Interviewer: What surface of the target does this binder cover?

Designer: It covers a face of β-strands on a pyridoxamine 5'-phosphate oxidase-like protein from Labedaea rhizosphaerae, where hydrophobic side chains lie among threonines and charged residues. All the structures and outcomes here are computational predictions, not measurements.

Interviewer: The target sequence is: MLAKTEMADLPAAECYRLLRSLSIGRLVFTEDALPSIRLVNYQLVRGEVVLRLGPSRWVSRLDGAVVAFEADQVDEQTHTGWSVIATGRARIETDIDRLAELLSPMTRPWAPGRRDTVLCIDVQTITGLGIKIAA

The starting minibinder, 88 residues long, is: STRAEVYERLASMLRAGASADELLAALREAAARVDDPDLRDMLALVEGVEMIHSSRDGPFRDRILRQVFRALAGVEMTPEEKRELRAQ

Structure prediction before any mutation:
């Protein structure tokens, strides 16, 4: 007997809870009129998705841009899991006091400066979908 | 024609039960017809999400994409929901 699955829309609070449980997701943005996807380390800080990225030209172009962020955990054998997608406007954080506040939850010694770019996504929409095996 | 009309058509299609493929086709047509960078950005973002899920089970892919269309076409977190999450 094949197992049945059941899909459910996740409320925003559950979406944020799931995002807080992981540290790797996917940043989706427009590059040269095409979608681009980068695997990124992230942390959820005060309702924002905070990314610590190496310096690069594509990162510098994201200041002020609308982006999407996706994180998921799906088991292809059981067909269970979830996916959460947030959209919002990205900004590069440059304020030293703000950077100190944002980076302290990441448990890394931080040194303000040019080594990493901190990109913050101000989440404007958040949606999620869960799949579980029905009894 | 205008961006607002495109968003309203997508919302109407969602209420009528349109599939993600039908919504994508409509958005592609609108982005080609209306020279609006916001529509082009919306299309790129939805296509990027589609690419992430392209190998998934068809019903999962369809529902996650329809959720994204719903969110982008007119549903945002309320200020109360944002305040609640920021307090955690």
């Amino acid at each position: 007997m094949l197992a049945k699955t059941e899909m459910a829309d996740l409320p925003a609070a559950e979406c944020y809870r799931l995002l807080r449980s992981l540290s790797i997701g996917r940043l989706v943005f427009t590059e040269d009129a095409l979608p681009s996807i980068r695997l990124v380390n992230y942390q959820l800080v005060r309702g924002e998705v905070v990314l610590r990225l190496g310096p690069s030209r594509w990162v510098s172009r994201l200041d002020g841009a609308v982006v999407a962020f996706e994180a998921d955990q799906v088991d292809e054998q059981t067909h269970t899991g979830w996916s959460v997608i947030a959209t919002g406007r990205a900004r590069i954080e440059t304020d030293i006091d703000r950077l100190a506040e944002l980076l302290s939850p990441m448990t890394r010694p931080w040194a303000p400066g040019r080594r990493d770019t901190v990109l913050c996504i101000d989440v404007q929409t958040i949606t999620g979908l869960g799949i579980k095996i029905a009894a | 024609s205008t961006r607002a009309e495109v968003y309203e058509r997508l919302a109407s299609m969602l209420r009528a039960g349109a599939s993600a493929d039908e919504l994508l086709a409509a958005l592609r047509e609108a982005a080609a017809r209306v020279d609006d960078p916001d529509l082009r950005d919306m299309l790129a973002l939805v296509e990027g999400v589609e690419m992430i899920h392209s190998s998934r089970d068809g019903p999962f892919r369809d529902r996650i994409l329809r959720q994204v269309f719903r969110a982008l076409a007119g549903v945002e977190m309320t200020p109360e929901e944002k305040r609640e999450l920021r307090a955690q």

What does R56M+V75R do to it?

Designer: It underperforms the starting design in silico. The binder's loop residue R56 forms a salt bridge with target D72 and rests against V74. Methionine loses the charge pair and only grazes V74, a plausible cost. Binder position 75, in helix 4, brushes target T125 either way, though its effect cannot be separated.

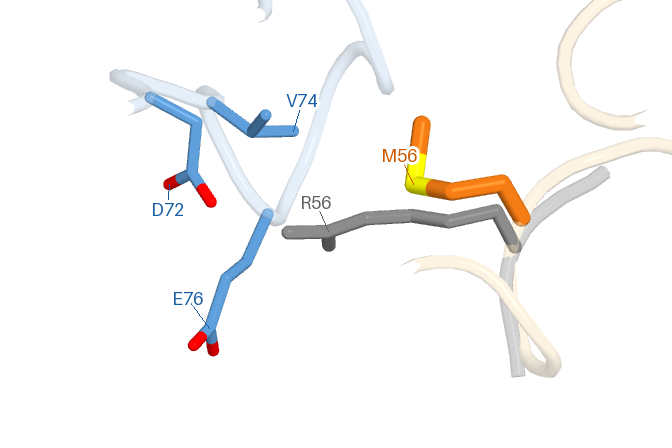
R56M near target D72, V74 and E76, with the old side chain gray, the new one orange and target residues blue. Only one of the repeated predictions is pictured each time, with dashes for its possible hydrogen bonds; the text counts only contacts that most of the models share.

Interviewer: What about A44F?

Designer: It also underperforms. A44, in binder helix 3, sits against target T30 and P35. Phenylalanine keeps both and reaches target A33, so lost contacts are not the explanation. The ring may be too bulky for this spot.

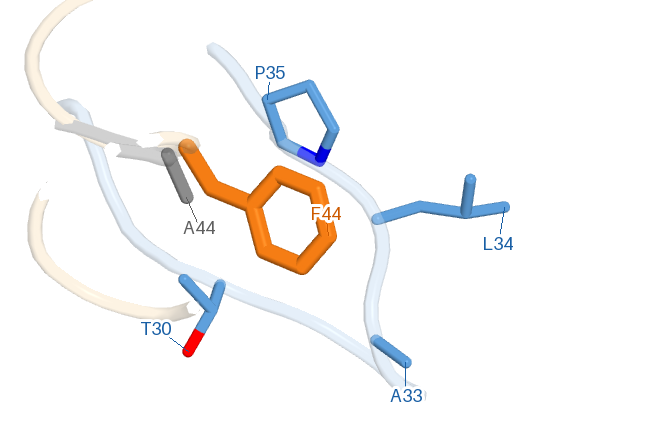
A44F beside target T30, A33, L34 and P35.

Interviewer: And D41T+Q67R?

Designer: This design outperforms the start in silico and becomes the incumbent, the best so far, on which further substitutions are made. In helix 4, Q67 hydrogen-bonds to target D9 and the G128 backbone, whereas arginine forms a salt bridge with D9 and a hydrogen bond to target T127. In helix 3, T41 gives up the aspartate's hydrogen bond to target T30, and binder R63 loses one to the target's M7 backbone. The new charge pair may outweigh those losses, but neither substitution is tested alone.

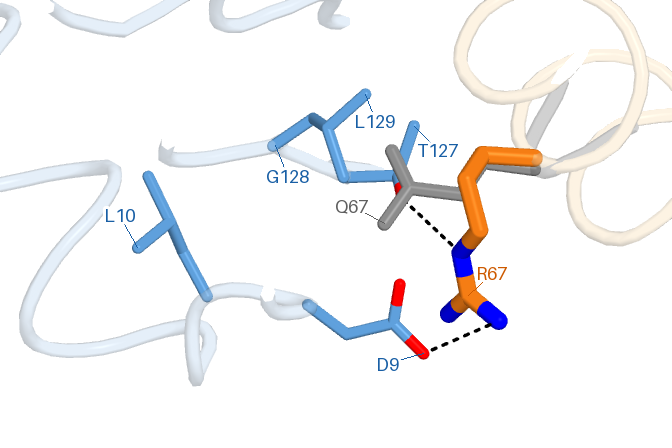
Q67R with target D9, T127 and G128.

Interviewer: How does R67Q+E84R compare?

Designer: It underperforms the incumbent. Glutamine recovers its earlier hydrogen bonds and binder H53 gains one to target E70, but the salt bridge to target D9 is gone. Position 84, in helix 5, has no lasting target contact either way, which suggests, without proving it, that R67 matters.

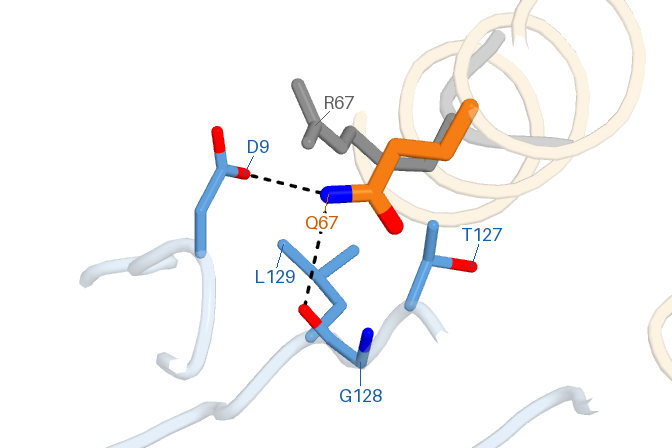
R67Q with target D9, T127, G128 and L129.

Interviewer: What happens with I52M+Q88D?

Designer: It underperforms by a wide margin, and the binder can no longer be placed reliably. I52, in helix 3, nestles among target R26, I37 and E70, while terminal Q88 only skims target A13 and E14. I suspect that flexible methionine fills the isoleucine's space poorly, though the added aspartate could contribute.

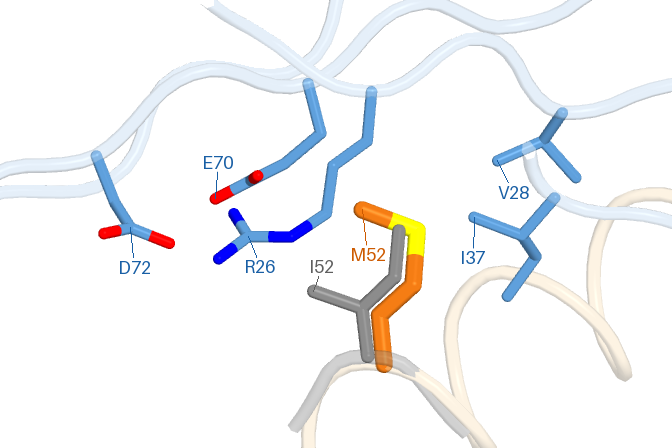
I52M among target R26, I37 and E70.

Interviewer: And L45H alone?

Designer: That design underperforms severely, with no dependable predicted arrangement. L45, in helix 3, lies on a hydrophobic patch made of target V28, F29, V66 and V67. Histidine probably pays to bury its polar nitrogens where those side chains offer no hydrogen bonds.

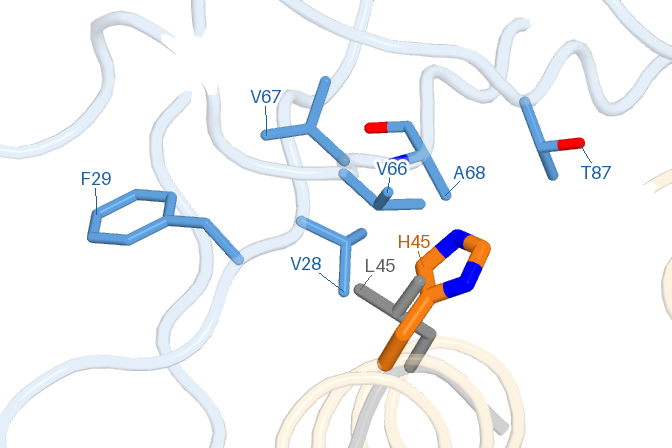
L45H at target V28, F29, V66 and V67.

Interviewer: What does F60W give?

Designer: It underperforms in silico. F60, in helix 4, fits against target M7, S83, L129 and I131. Tryptophan keeps I131 but exchanges the rest for target V74 and W82, as though the larger ring cannot settle in the same place.

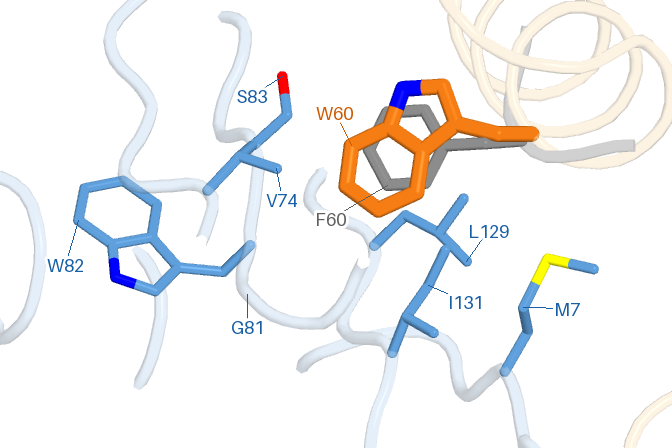
F60W among target M7, V74, W82, S83, L129 and I131.

Interviewer: How about I52V?

Designer: It underperforms heavily. Valine still touches target R26, I37 and E70, but the binder shifts, its V49 leaving target I85 and its H53 leaning on E70. Only a methylene is removed, so isoleucine's exact shape appears to set how helix 3 sits.

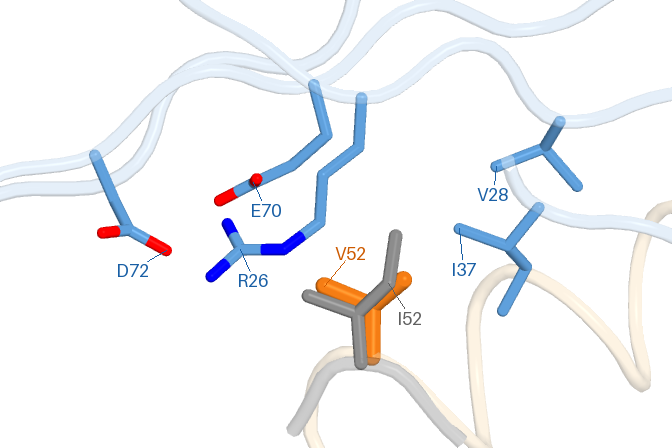
I52V among target R26, I37 and E70.

Interviewer: What about R63P+I64P?

Designer: The pair greatly underperforms, and no credible binding position emerges. In the incumbent, R63 pairs with target D9 and lies along M7 and L129, while I64 meets target I85 and L129. Proline lacks the backbone hydrogen that helices depend on, so adjacent prolines probably distort helix 4 as well as removing those side chains.

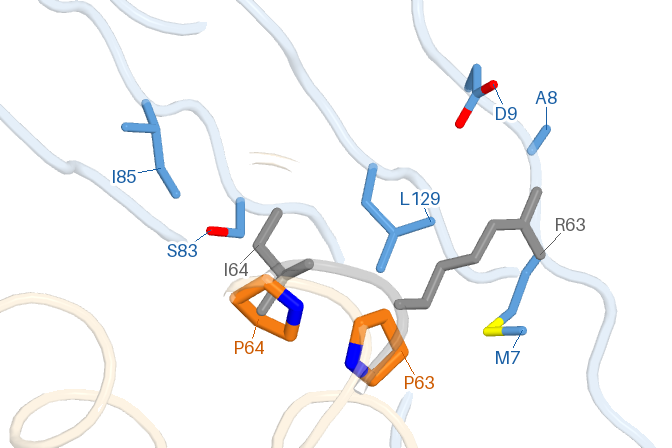
R63P+I64P near target M7, D9, I85 and L129.

Interviewer: And F60M+A71Q?

Designer: It too underperforms by a large amount. Of the phenylalanine's target partners, methionine retains only I131. Further along helix 4, Q71 keeps target T125 and adds T127. Elsewhere, binder M51, R63 and I64 lose touch with target P35, M7 and I85, respectively. Removing the ring may loosen the interface, or glutamine may wedge it apart.

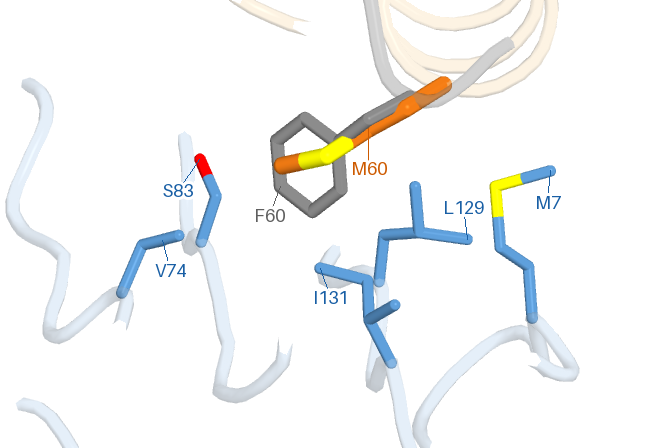
F60M with target M7, S83, L129 and I131.

Interviewer: How does L45E+R67Q fare?

Designer: It underperforms drastically, leaving the binder's placement uncertain. Glutamate would put a charge on the hydrophobic patch around target V28 and V66, and glutamine cannot form the salt bridge to target D9. Earlier designs with Q67 still dock, so L45E is the likelier cause.

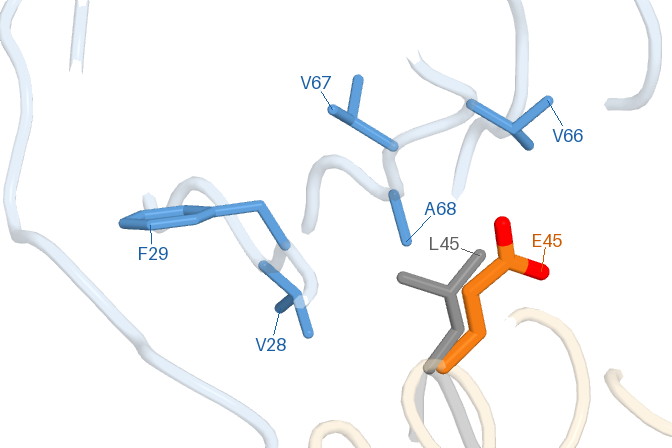
L45E, laid onto the earlier design's pose, near target V28, F29, V66 and V67.

Interviewer: What about E76L?

Designer: It outperforms the incumbent in silico and takes its place. The binder's E76, in helix 4, has no stable target partner, whereas leucine reaches target V66. Binder V75 now meets target V66 and Q124, and binder H53 hydrogen-bonds to target E70. Extending the hydrophobic cover seems to compensate for R56 losing target D72 and F60 losing target S83.

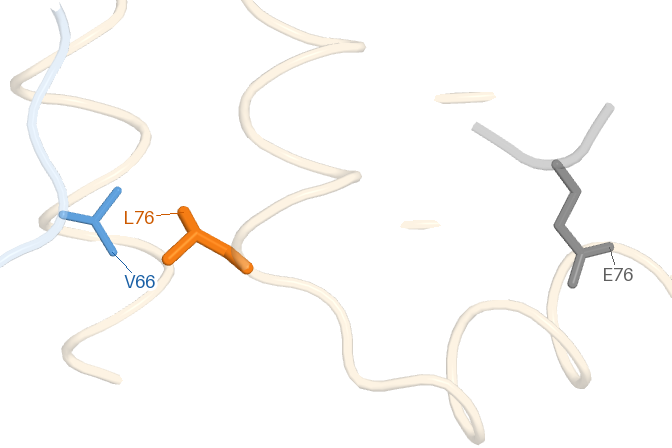
E76L beside target V66, with the old binder laid onto the new pose.

Interviewer: And I52Q+R56Y?

Designer: This design underperforms sharply, with no trustworthy model of the complex. Glutamine puts a polar amide where isoleucine meets target I37. Tyrosine removes the charge of R56, which in this incumbent pairs with the target's own E76. Either could hurt, although I52V already shows how sensitive position 52 is.

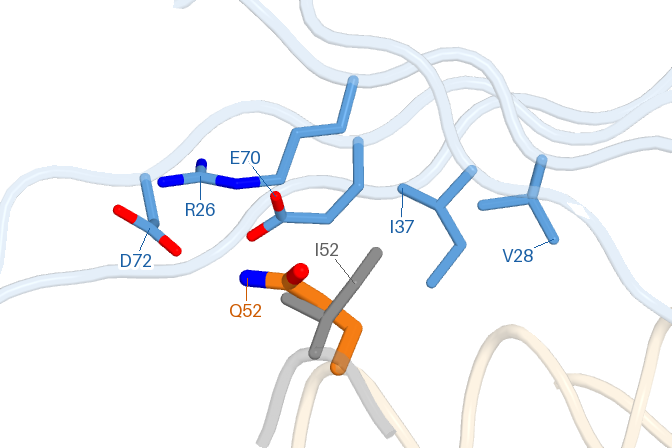
I52Q among target R26, I37 and E70.

Interviewer: What does R63A+A71S do?

Designer: It outperforms in silico, and both substitutions carry forward. A63 still touches target M7 and L129 but loses the salt bridge to D9. S71 lightly brushes target T87 and T125, as alanine does, and also T127. Binder R56 regains target D72, while binder V49 leaves target I85. These contacts do not clearly explain the gain. Perhaps R63 is redundant when R67 already pairs with D9.

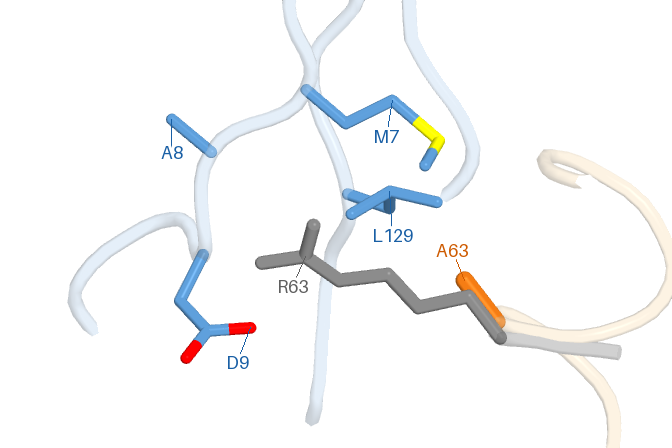
R63A near target M7, D9 and L129.

Interviewer: How about D35G+G74E?

Designer: It comes out about level, so the incumbent stays. Binder loop position 35 makes no persistent target contact before or after. In helix 4, E74 and S71 both settle against target T125, but the added contact brings no evident benefit.

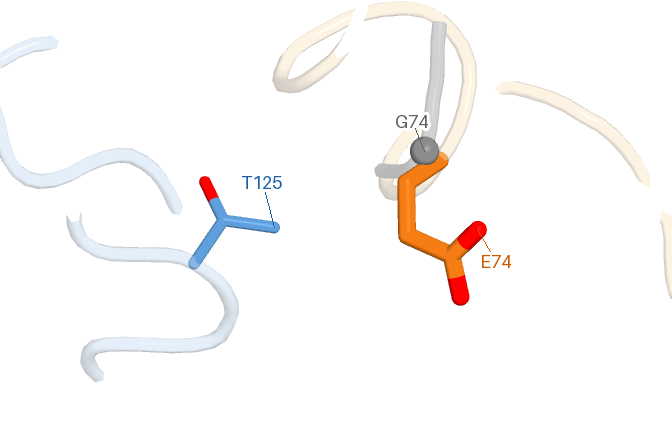
G74E beside target T125.

Interviewer: And L85V?

Designer: The prediction is essentially unchanged, and the incumbent keeps its leucine. Neither side chain at this helix 5 position engages the target consistently, which fits the neutral result.

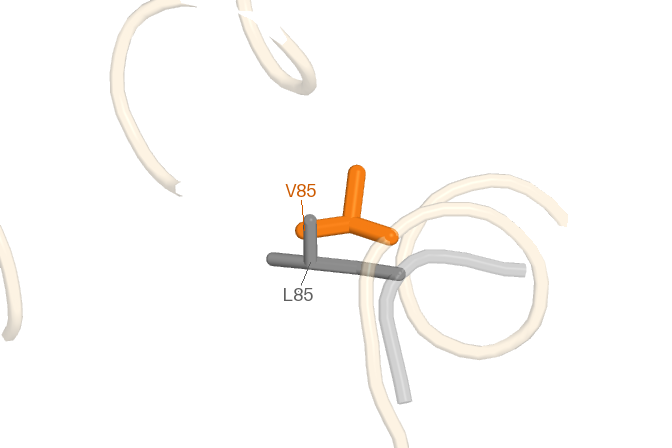
L85V, with no target residue close enough to draw.

Interviewer: What happens with F60L+A63P?

Designer: It underperforms the incumbent. Leucine holds target L129 and I131 but trades M7 and S83 for V74. Proline keeps the alanine's contacts with target M7 and L129, yet may strain helix 4. Binder R56 also comes close to the like-charged target R26. Any of these could contribute.

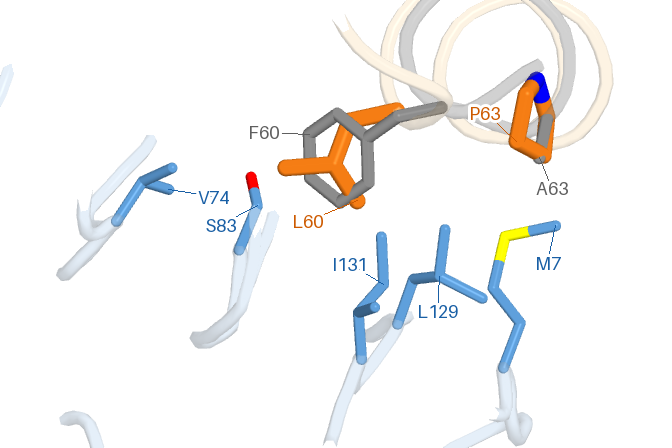
F60L+A63P among target M7, V74, S83, L129 and I131.

Interviewer: Which design is best overall?

Designer: The one carrying D41T+R63A+Q67R+A71S+E76L. It far outperforms the start in silico, and its interface is predicted with confidence.

Its sequence is: STRAEVYERLASMLRAGASADELLAALREAAARVDDPDLRTMLALVEGVEMIHSSRDGPFRDAILRRVFRSLAGVLMTPEEKRELRAQ

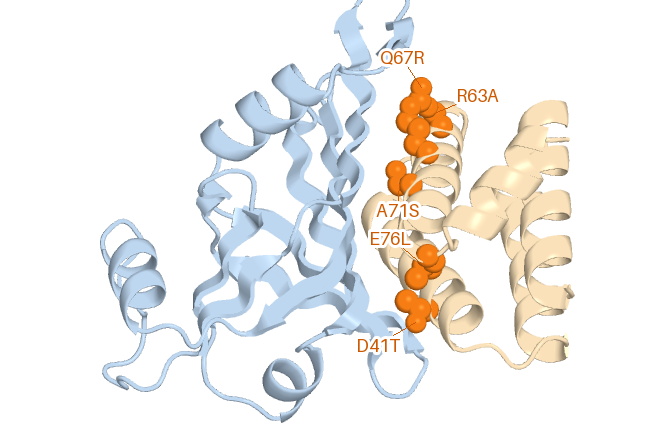
The whole final complex, with the target pale blue, the binder pale orange and side chains that differ from the start as orange spheres.

Interviewer: So what does this target want from a binder?

Designer: The predictions favor closely fitted hydrophobic side chains on helices 3 and 4. That means leucine at 45 against target V28, F29, V66 and V67, isoleucine at 52 against target R26, I37 and E70, and phenylalanine at 60 against target M7, S83, L129 and I131. Leucine at 76 usefully extends the cover over target V66, and position 44 does better with alanine than with a large ring.

Around that core, they favor arginines at 67 and 56, facing target D9 and D72, and small residues at 63 and 71, although that evidence comes from paired substitutions. They argue against polar or charged residues at 45, reshaping 52 or 60 even conservatively, and prolines in helix 4.